Designing a minibinder against an Asgard rhodanese-like protein

Our target was a rhodanese-like domain-containing protein from the Asgard group.

Target sequence: MSWLIEIISREDLWSKIEKGDKFKLLDVRDTPDYKREHIVGALHVLIAKMDKKNLKKLLSEDDLIITYSKDVDCPASGIAAVKLQNLGYKNVLRYRGGWQEWKNSNLPTE

Starting minibinder: ESKEELRRRILEKANRVVERVLNDPELRERIRREALENGGVVVIEFEMEDKEGNIVEVLPYIFYDKKTGEFGFFQTYSVKKRRKNQ

Predicted starting complex, target first:
């Protein structure tokens, strides 16, 4: 059975942040990129380190989880989302526009 | 159309697209080669409509797992709502 991941737009992601919606935002880029600058509130998770043991420290199975990566052409956010679904996390969205779109839109970072 | 009905139609169409691609030996070998050169994932884009006429962009991703020698895939999608002022 194929996994199906819904894409959330930049606008909808910003709306969730602005409204204070409860969700987990996962940056799956390389460590130097995350440390340099990332979307406000994002947690860092390397795809290679995604297993149930590590993720239980950060996530509950009922969390809304949104993944992002470098840019619109980078598949890593989709790969991460599928891996999360395979580990039992049922509420996963993908922000495909990623870091580059967010940064170019001058939206909040840290 | 309910969100569950749309998702089912997306999966049905996306699975047929992926099956057609992976059953073509030339395309399958090209995807295998590209996946190995570009980090393991190839994207195939197509569009469909929901029952309200909105454009649904569907992005089947195909990857090759060199550890098992098998192809895998997953589907992502977004809905672009039509704007009345555009």
């Amino acid at each position: 059975m194929s996994w199906l991941i819904e894409i959330i737009s930049r606008e909808d992601l910003w709306s969730k942040i602005e409204k204070g919606d409860k969700f987990k935002l996962l940056d799956v880029r390389d460590t130097p990129d995350y440390k340099r600058e990332h979307i406000v509130g994002a947690l860092h998770v390397l795809i290679a380190k995604m297993d149930k043991k590590n993720l239980k420290k950060l996530l509950s199975e009922d969390d809304l989880i949104i993944t992002y990566s470098k840019d619109v052409d980078c598949p890593a956010s989709g790969i991460a989302a599928v891996k999360l679904q395979n580990l039992g996390y049922k509420n996963v969205l993908r922000y495909r526009g990623g870091w580059q779109e967010w940064k170019n839109s001058n939206l909040p970072t840290e | 159309e309910s969100k569950e009905e749309l998702r089912r139609r997306i999966l049905e169409k996306a699975n047929r697209v992926v099956e057609r691609v992976l059953n073509d030996p030339e395309l399958r070998e090209r995807i295998r080669r590209e996946a190995l050169e570009n980090g393991g994932v190839v994207v195939i884009e197509f569009e469909m409509e929901d029952k309200e006429g909105n454009i649904v962009e569907v992005l089947p991703y195909i990857f090759y797992d060199k550890k098992t020698g098998e192809f895998g895939f997953f589907q992502t999608y977004s809905v672009k709502k039509r704007r009345k002022n555009q």

Every structure and change in binding described here was predicted by computer, and none was measured.

The first round made the substitution Tyr77Lys in the binder's fourth strand. The starting design could not be placed reliably on the target, so the tyrosine had no contacts we could trust. Predicted binding was reduced. The variant could not be placed either, which left no structural explanation, and the starting design remained our baseline, the best design so far.

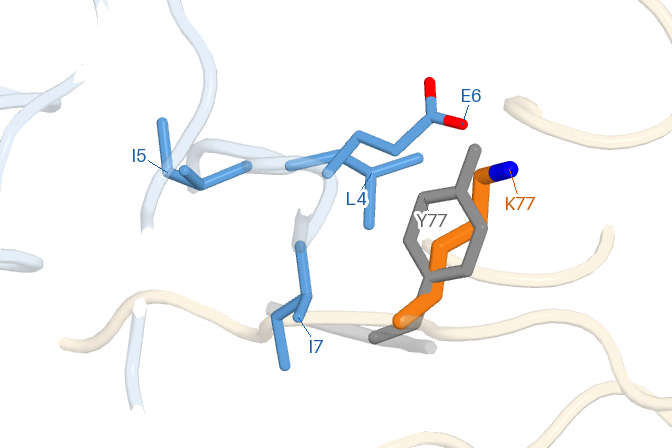
Tyr77Lys, with the old side chain in gray, the new one in orange, and target residues Leu4, Ile5, Glu6 and Ile7 in blue. Only one of the repeated predictions is pictured each time, with dashes for its possible hydrogen bonds; the text goes by what most predictions agree on, which may be fewer bonds.

Round two tried Tyr61Leu in the third strand, where the tyrosine's partners were equally uncertain. Predicted affinity was essentially unchanged, and the substitution was set aside. The variant did take up a definite position, with the leucine against the target's Pro75, but that brought no clear advantage.

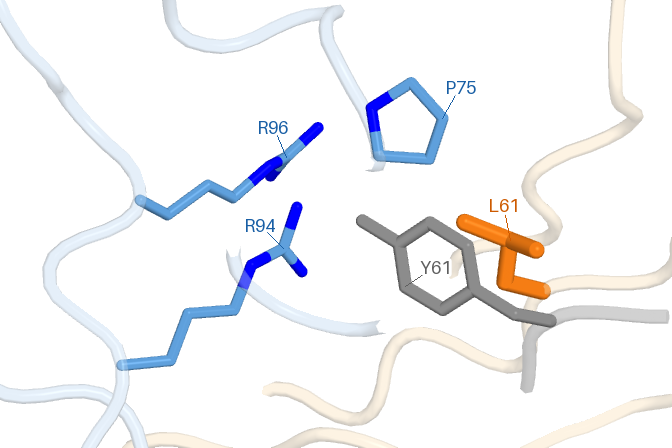
Tyr61Leu, shown with target residues Pro75, Arg94 and Arg96.

Round three returned to the fourth strand with Ser78Glu, again without dependable contacts for the old residue. This substitution was predicted to stabilize the complex, and it entered the baseline. The binder now had a well-defined position, with the glutamate resting against the target's Ile7. No salt bridge appeared for it, so the benefit may have come from its methylene groups reaching a nonpolar surface that serine was too short to cover.

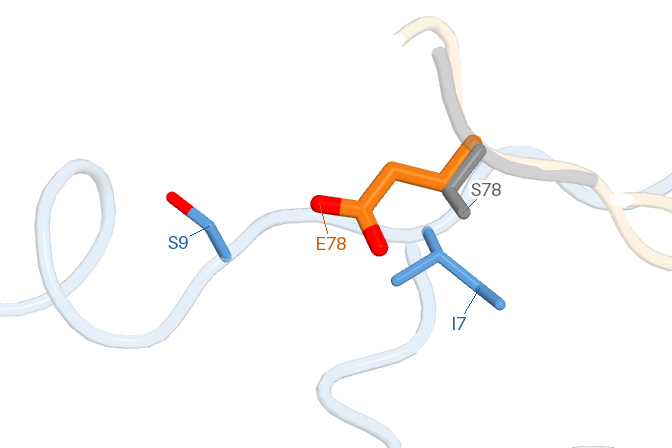
Ser78Glu, shown with target residues Ile7 and Ser9.

In round four, Tyr61Leu was tried on this new baseline, where the tyrosine lay against the target's Pro75. Predicted affinity was lower, so the tyrosine stayed. Leucine still reached Pro75, but a flat aromatic ring often suits proline particularly well, which may explain the difference. Notice that the same substitution had been neutral earlier: its effect depended on the design that received it.

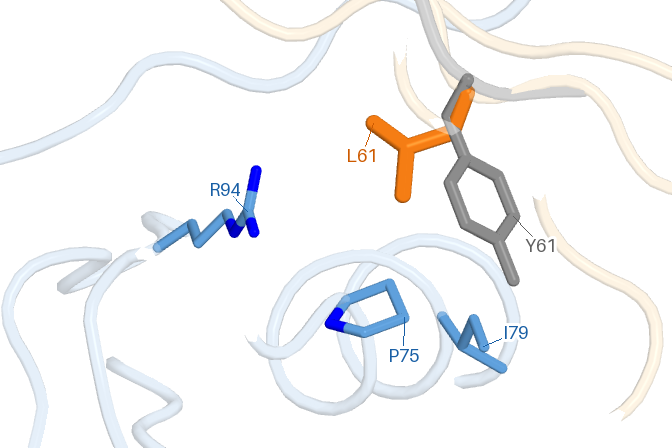
Tyr61Leu, shown with target residues Pro75, Ile79 and Arg94.

Round five made Tyr77Asn. The tyrosine contacted the target's Leu4, Ile5 and Glu6, and its backbone formed hydrogen bonds with the backbone of Ile5 and Ile7, pairing the binder's fourth strand with a target strand. The predicted effect was strongly negative, and the binder no longer had a reliable position. Asparagine can make the same backbone bonds, but it favors strands less and offers little nonpolar surface, so the pairing probably needed support from the side chain.

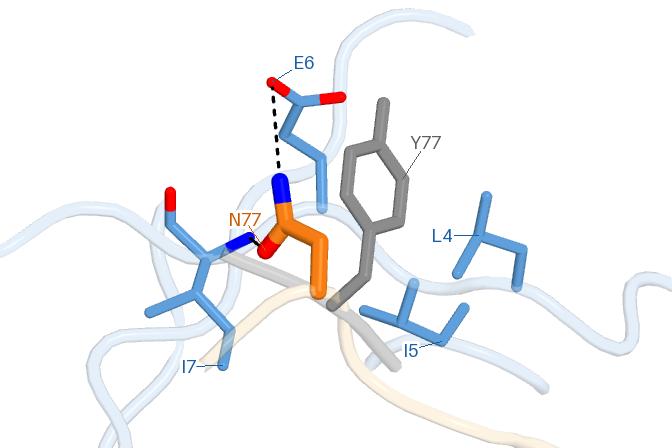
Tyr77Asn, beside the target stretch from Leu4 to Ile7.

Round six, Glu78Trp, replaced the glutamate that leaned on the target's Ile7. Predicted binding was greatly reduced. With no trustworthy arrangement for the variant, we could only infer that the rigid indole fitted poorly where a slender, flexible side chain had served, or that the negative charge had been useful.

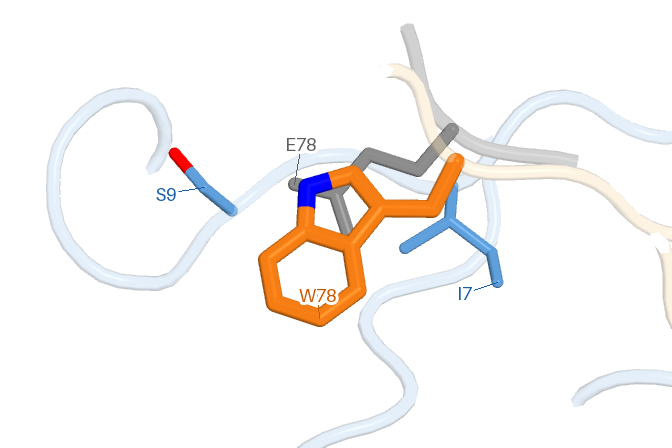
Glu78Trp, shown with target residues Ile7 and Ser9.

Round seven tested Phe73Leu, also in the fourth strand, where the phenylalanine only grazed the target's Ser2 and Trp3. The substitution was predicted to destabilize the complex. Leucine kept a faint contact with Trp3 and lost the one with Ser2. Such light contacts explained little, and the ring may also have helped support the binder's own fold.

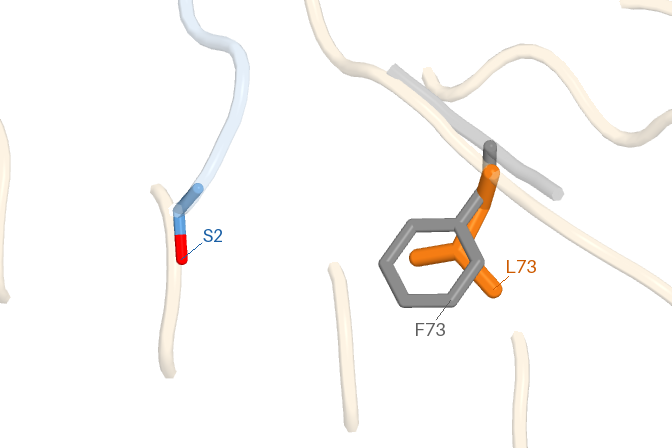
Phe73Leu, shown with the target's Ser2.

In round eight the substitution was Thr76Trp. The threonine sat against the target's Ile5 and Ile7 and made a hydrogen bond to its Arg94. Predicted affinity was far lower, and the binder's placement became uncertain. Threonine combines a methyl group and a hydroxyl in a small, strand-favoring side chain, a good match for two isoleucines next to an arginine. Tryptophan was probably too large for that space.

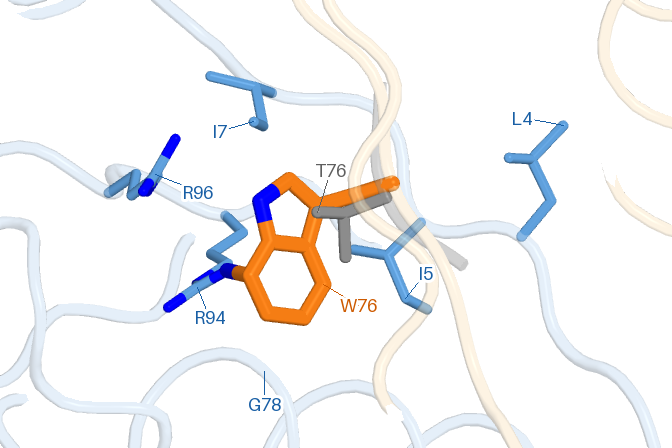
Thr76Trp, among target residues including Ile5, Ile7 and Arg94.

Round nine made Tyr77Val, at the tyrosine that lay along the target's Leu4, Ile5 and Glu6 and took part in the strand pairing. Predicted binding fell sharply, and no credible complex emerged. Valine is very comfortable in strands, so strand preference alone was apparently insufficient. The reach and shape of the tyrosine seemed to matter too.

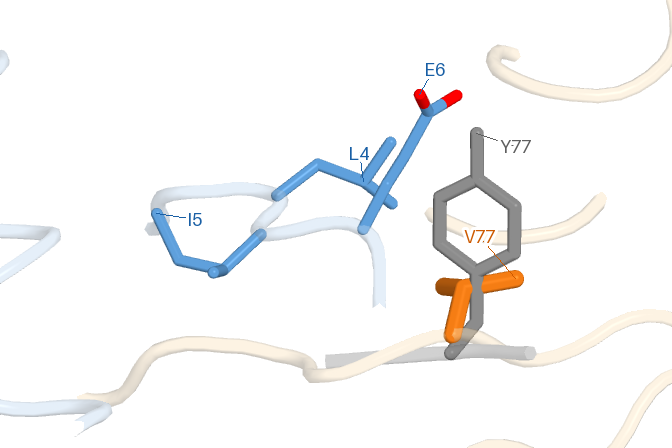
Tyr77Val, shown with target residues Leu4, Ile5 and Glu6.

Round ten brought Phe74Asp. From the fourth strand, this phenylalanine touched the target's Trp3 and a helical patch made of Gly78, Ile79 and Val82. The substitution was predicted to destabilize the complex severely, and the variant had no settled position. Glycine leaves room on a helix surface for a ring to lie close, and aspartate would have put a charge against that nonpolar patch while covering much less of it.

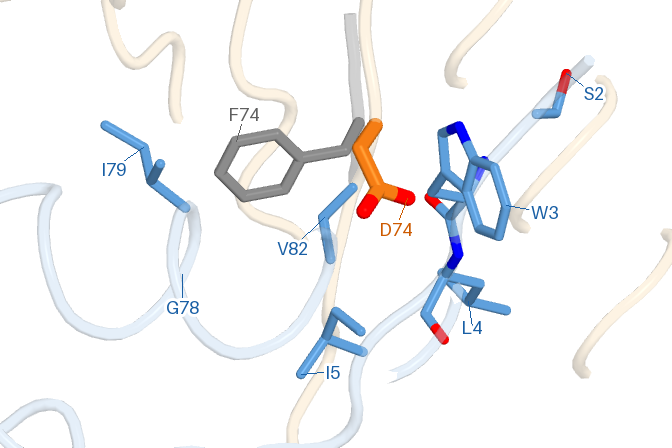
Phe74Asp, overlaid on the earlier design's pose, with target residues including Trp3, Gly78, Ile79 and Val82.

Round eleven, Phe74Asn, replaced the same ring between the target's Trp3 and its helix. Here too the predicted effect was strongly negative, with no dependable contacts to inspect. Because asparagine is neutral, charge was unlikely to be the whole problem with aspartate. Loss of the large hydrophobic ring was the likelier common cause.

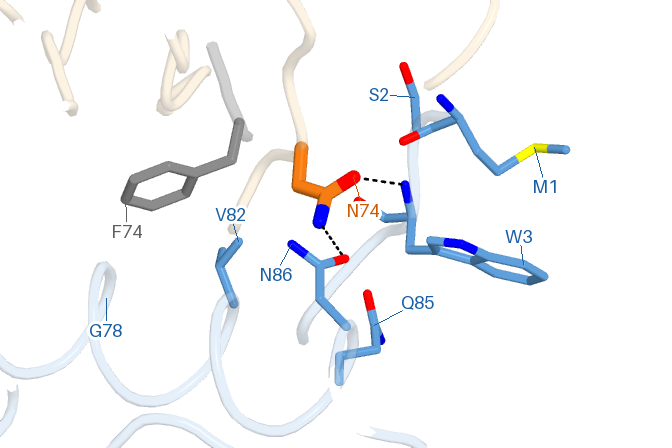
Phe74Asn, shown with target residues including Trp3, Gly78 and Val82.

Round twelve tried Tyr77Trp, exchanging the ring that contacted the target's Leu4, Ile5 and Glu6 for a different aromatic group. Predicted affinity was much lower, and the binder could not be positioned with confidence. Lysine, asparagine, valine and tryptophan had now all fallen short, which suggested a need for tyrosine's particular dimensions or its hydroxyl. The baseline still carried only Ser78Glu.

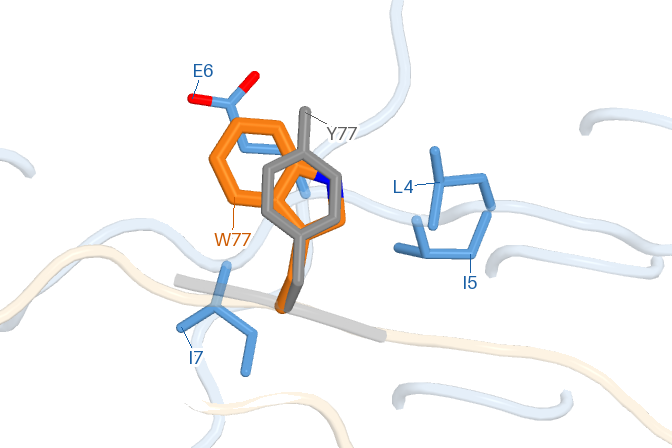
Tyr77Trp, beside target residues Leu4, Ile5, Glu6 and Ile7.

Round thirteen moved to the binder's second helix with Leu27His. The leucine had no persistent contact with the target. Predicted binding was improved, and the substitution joined Ser78Glu in the baseline. Histidine made no lasting contact either, but elsewhere the binder's Ile10 now met the target's Leu4. A small adjustment of the binder's helices might have been responsible, although the contacts did not establish that.

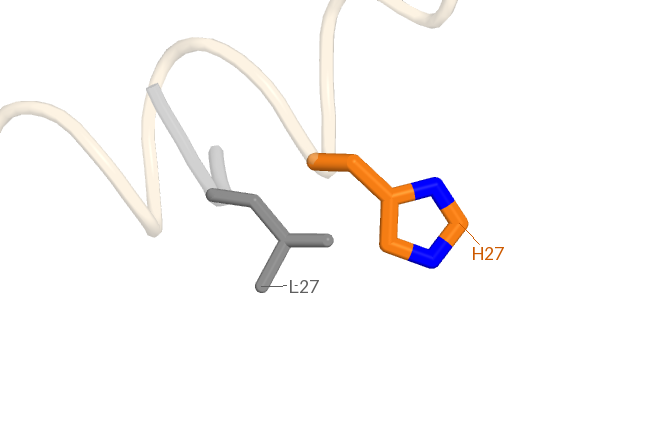
Leu27His, with no target residue near enough to be drawn.

Round fourteen made Gln75Phe in the fourth strand, where the glutamine shared backbone hydrogen bonds with the target's Trp3 and Ile5. The predicted effect was roughly neutral, and the baseline stayed as it was. Phenylalanine preserved those bonds without adding any packing, while the binder's neighboring Phe74 lost touch with Trp3. The intact backbone pairing may be why the change was tolerated.

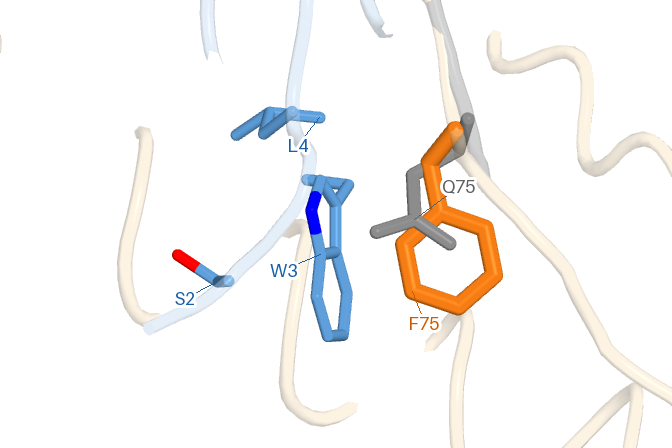
Gln75Phe, shown with target residues Ser2, Trp3 and Leu4.

In round fifteen, Phe74His altered the residue covering the target's Trp3, Gly78, Ile79 and Val82. Predicted binding was greatly reduced, and the binder again lacked a reliable placement. Histidine is aromatic, but it is smaller and much more polar than phenylalanine. Together with aspartate and asparagine, it pointed to a patch that needed a broad, nonpolar partner.

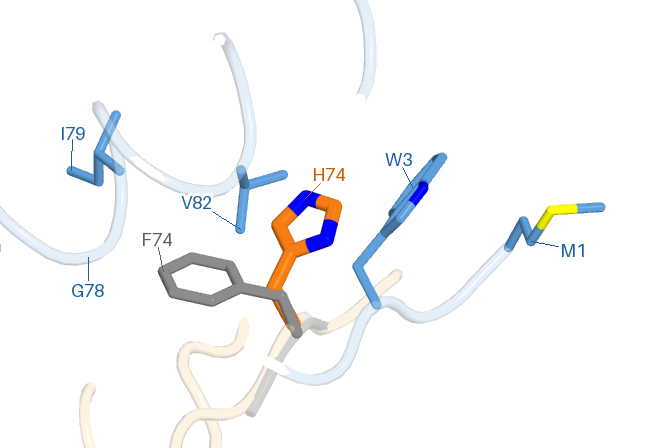
Phe74His, shown with target residues including Trp3, Gly78, Ile79 and Val82.

Round sixteen tested Asn15Leu in the binder's first helix, at a residue with no consistent target contact. Predicted affinity was far lower. Leucine did not engage the target either, so the contacts left this result unexplained. An effect on the binder's own fold was one possibility.

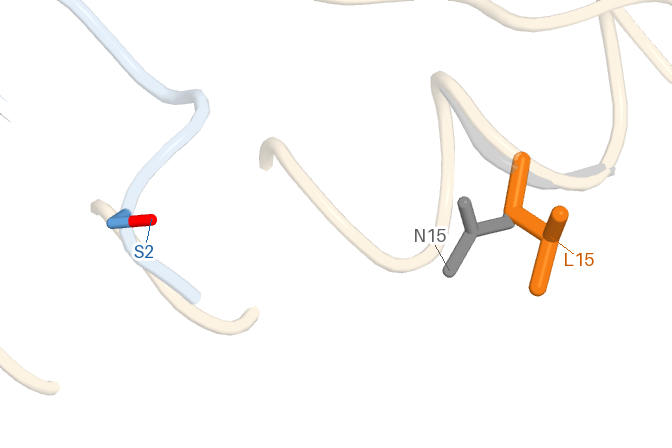
Asn15Leu, shown with the target's Ser2.

Round seventeen made Gln75Glu, at the glutamine whose backbone paired with the target's Trp3 and Ile5. This was predicted to destabilize the complex greatly. Glutamate touched the target's Leu4 and kept the backbone bond to Ile5, but the bond to Trp3 was gone. Since the two side chains are nearly the same size, the new charge was the likely cause, perhaps sitting badly beside the leucine and loosening that end of the pairing.

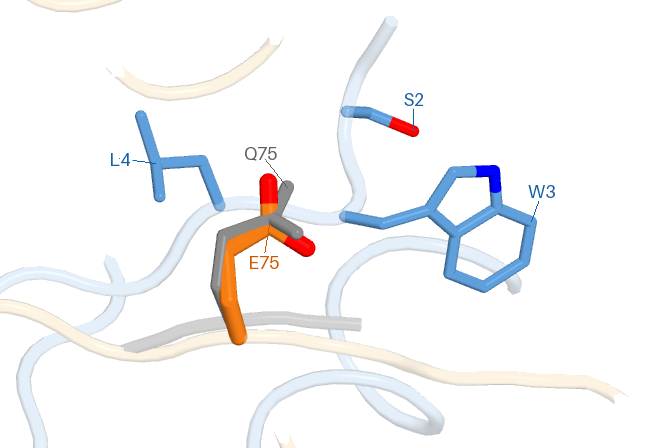
Gln75Glu, beside target residues Ser2, Trp3 and Leu4.

Round eighteen tried Gln75Ile, starting from the same glutamine and its backbone bonds to the target's Trp3 and Ile5. The predicted effect was positive, and the substitution was kept. Isoleucine retained both partners and nestled against the target's Leu4. Elsewhere, the binder's Tyr61 gained packing with the target's Arg94, while the binder's Ile10 lost its contact with Leu4. Glutamate had also reached Leu4, so the advantage probably came from meeting it with a nonpolar, strand-favoring side chain while preserving the pairing.

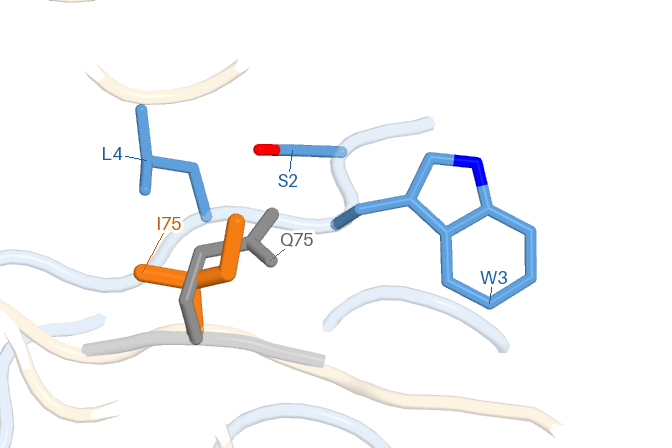
Gln75Ile, shown with target residues Ser2, Trp3 and Leu4.

That gave the best design of the series, which carried Leu27His, Gln75Ile and Ser78Glu. Its predicted affinity was far higher than that of the starting design, and its interface was modelled with confidence.

Final minibinder: ESKEELRRRILEKANRVVERVLNDPEHRERIRREALENGGVVVIEFEMEDKEGNIVEVLPYIFYDKKTGEFGFFITYEVKKRRKNQ

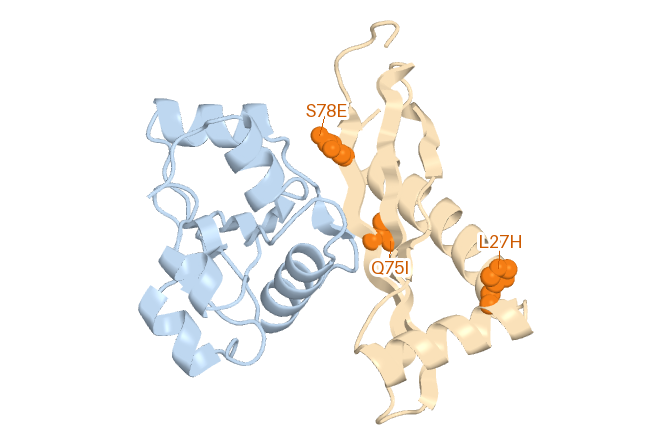
The whole final complex, with the target in pale blue, the binder in pale orange, and the side chains changed by Leu27His, Gln75Ile and Ser78Glu as orange spheres.

So what did this target want from a binder? The predictions favored a strand running along the target from Trp3 to Ile7, held by backbone hydrogen bonds from binder positions 75 and 77. On that strand they favored a hydrophobic ring, Phe74, against the target's helix, and a branched nonpolar residue, Ile75, against its Leu4. Next came the small Thr76, fitted against the target's Ile5 and Ile7 and hydrogen-bonded to its Arg94, followed by Tyr77 along the target strand and the flexible Glu78 against its Ile7.

Beside the strand, the predictions preferred tyrosine to leucine at binder position 61, where it contacted the target's Pro75 and hydrogen-bonded to its Arg94. The final model also had a salt bridge from binder Lys3 to target Glu6, a hydrogen bond from binder Arg7 to the backbone of target Leu4, and binder Val41 and Leu59 against target Pro75 and Arg96 respectively, although those binder positions were never varied. Away from the interface, histidine was favored at binder position 27 and leucine disfavored at 15, for reasons that stayed unclear.

The things to avoid in the binder's pairing strand, according to the predictions, were trimming Phe73 to leucine, putting polar or charged residues at 74, placing a negative charge at 75, introducing tryptophan's bulk at 76 or 78, and giving up the tyrosine at 77.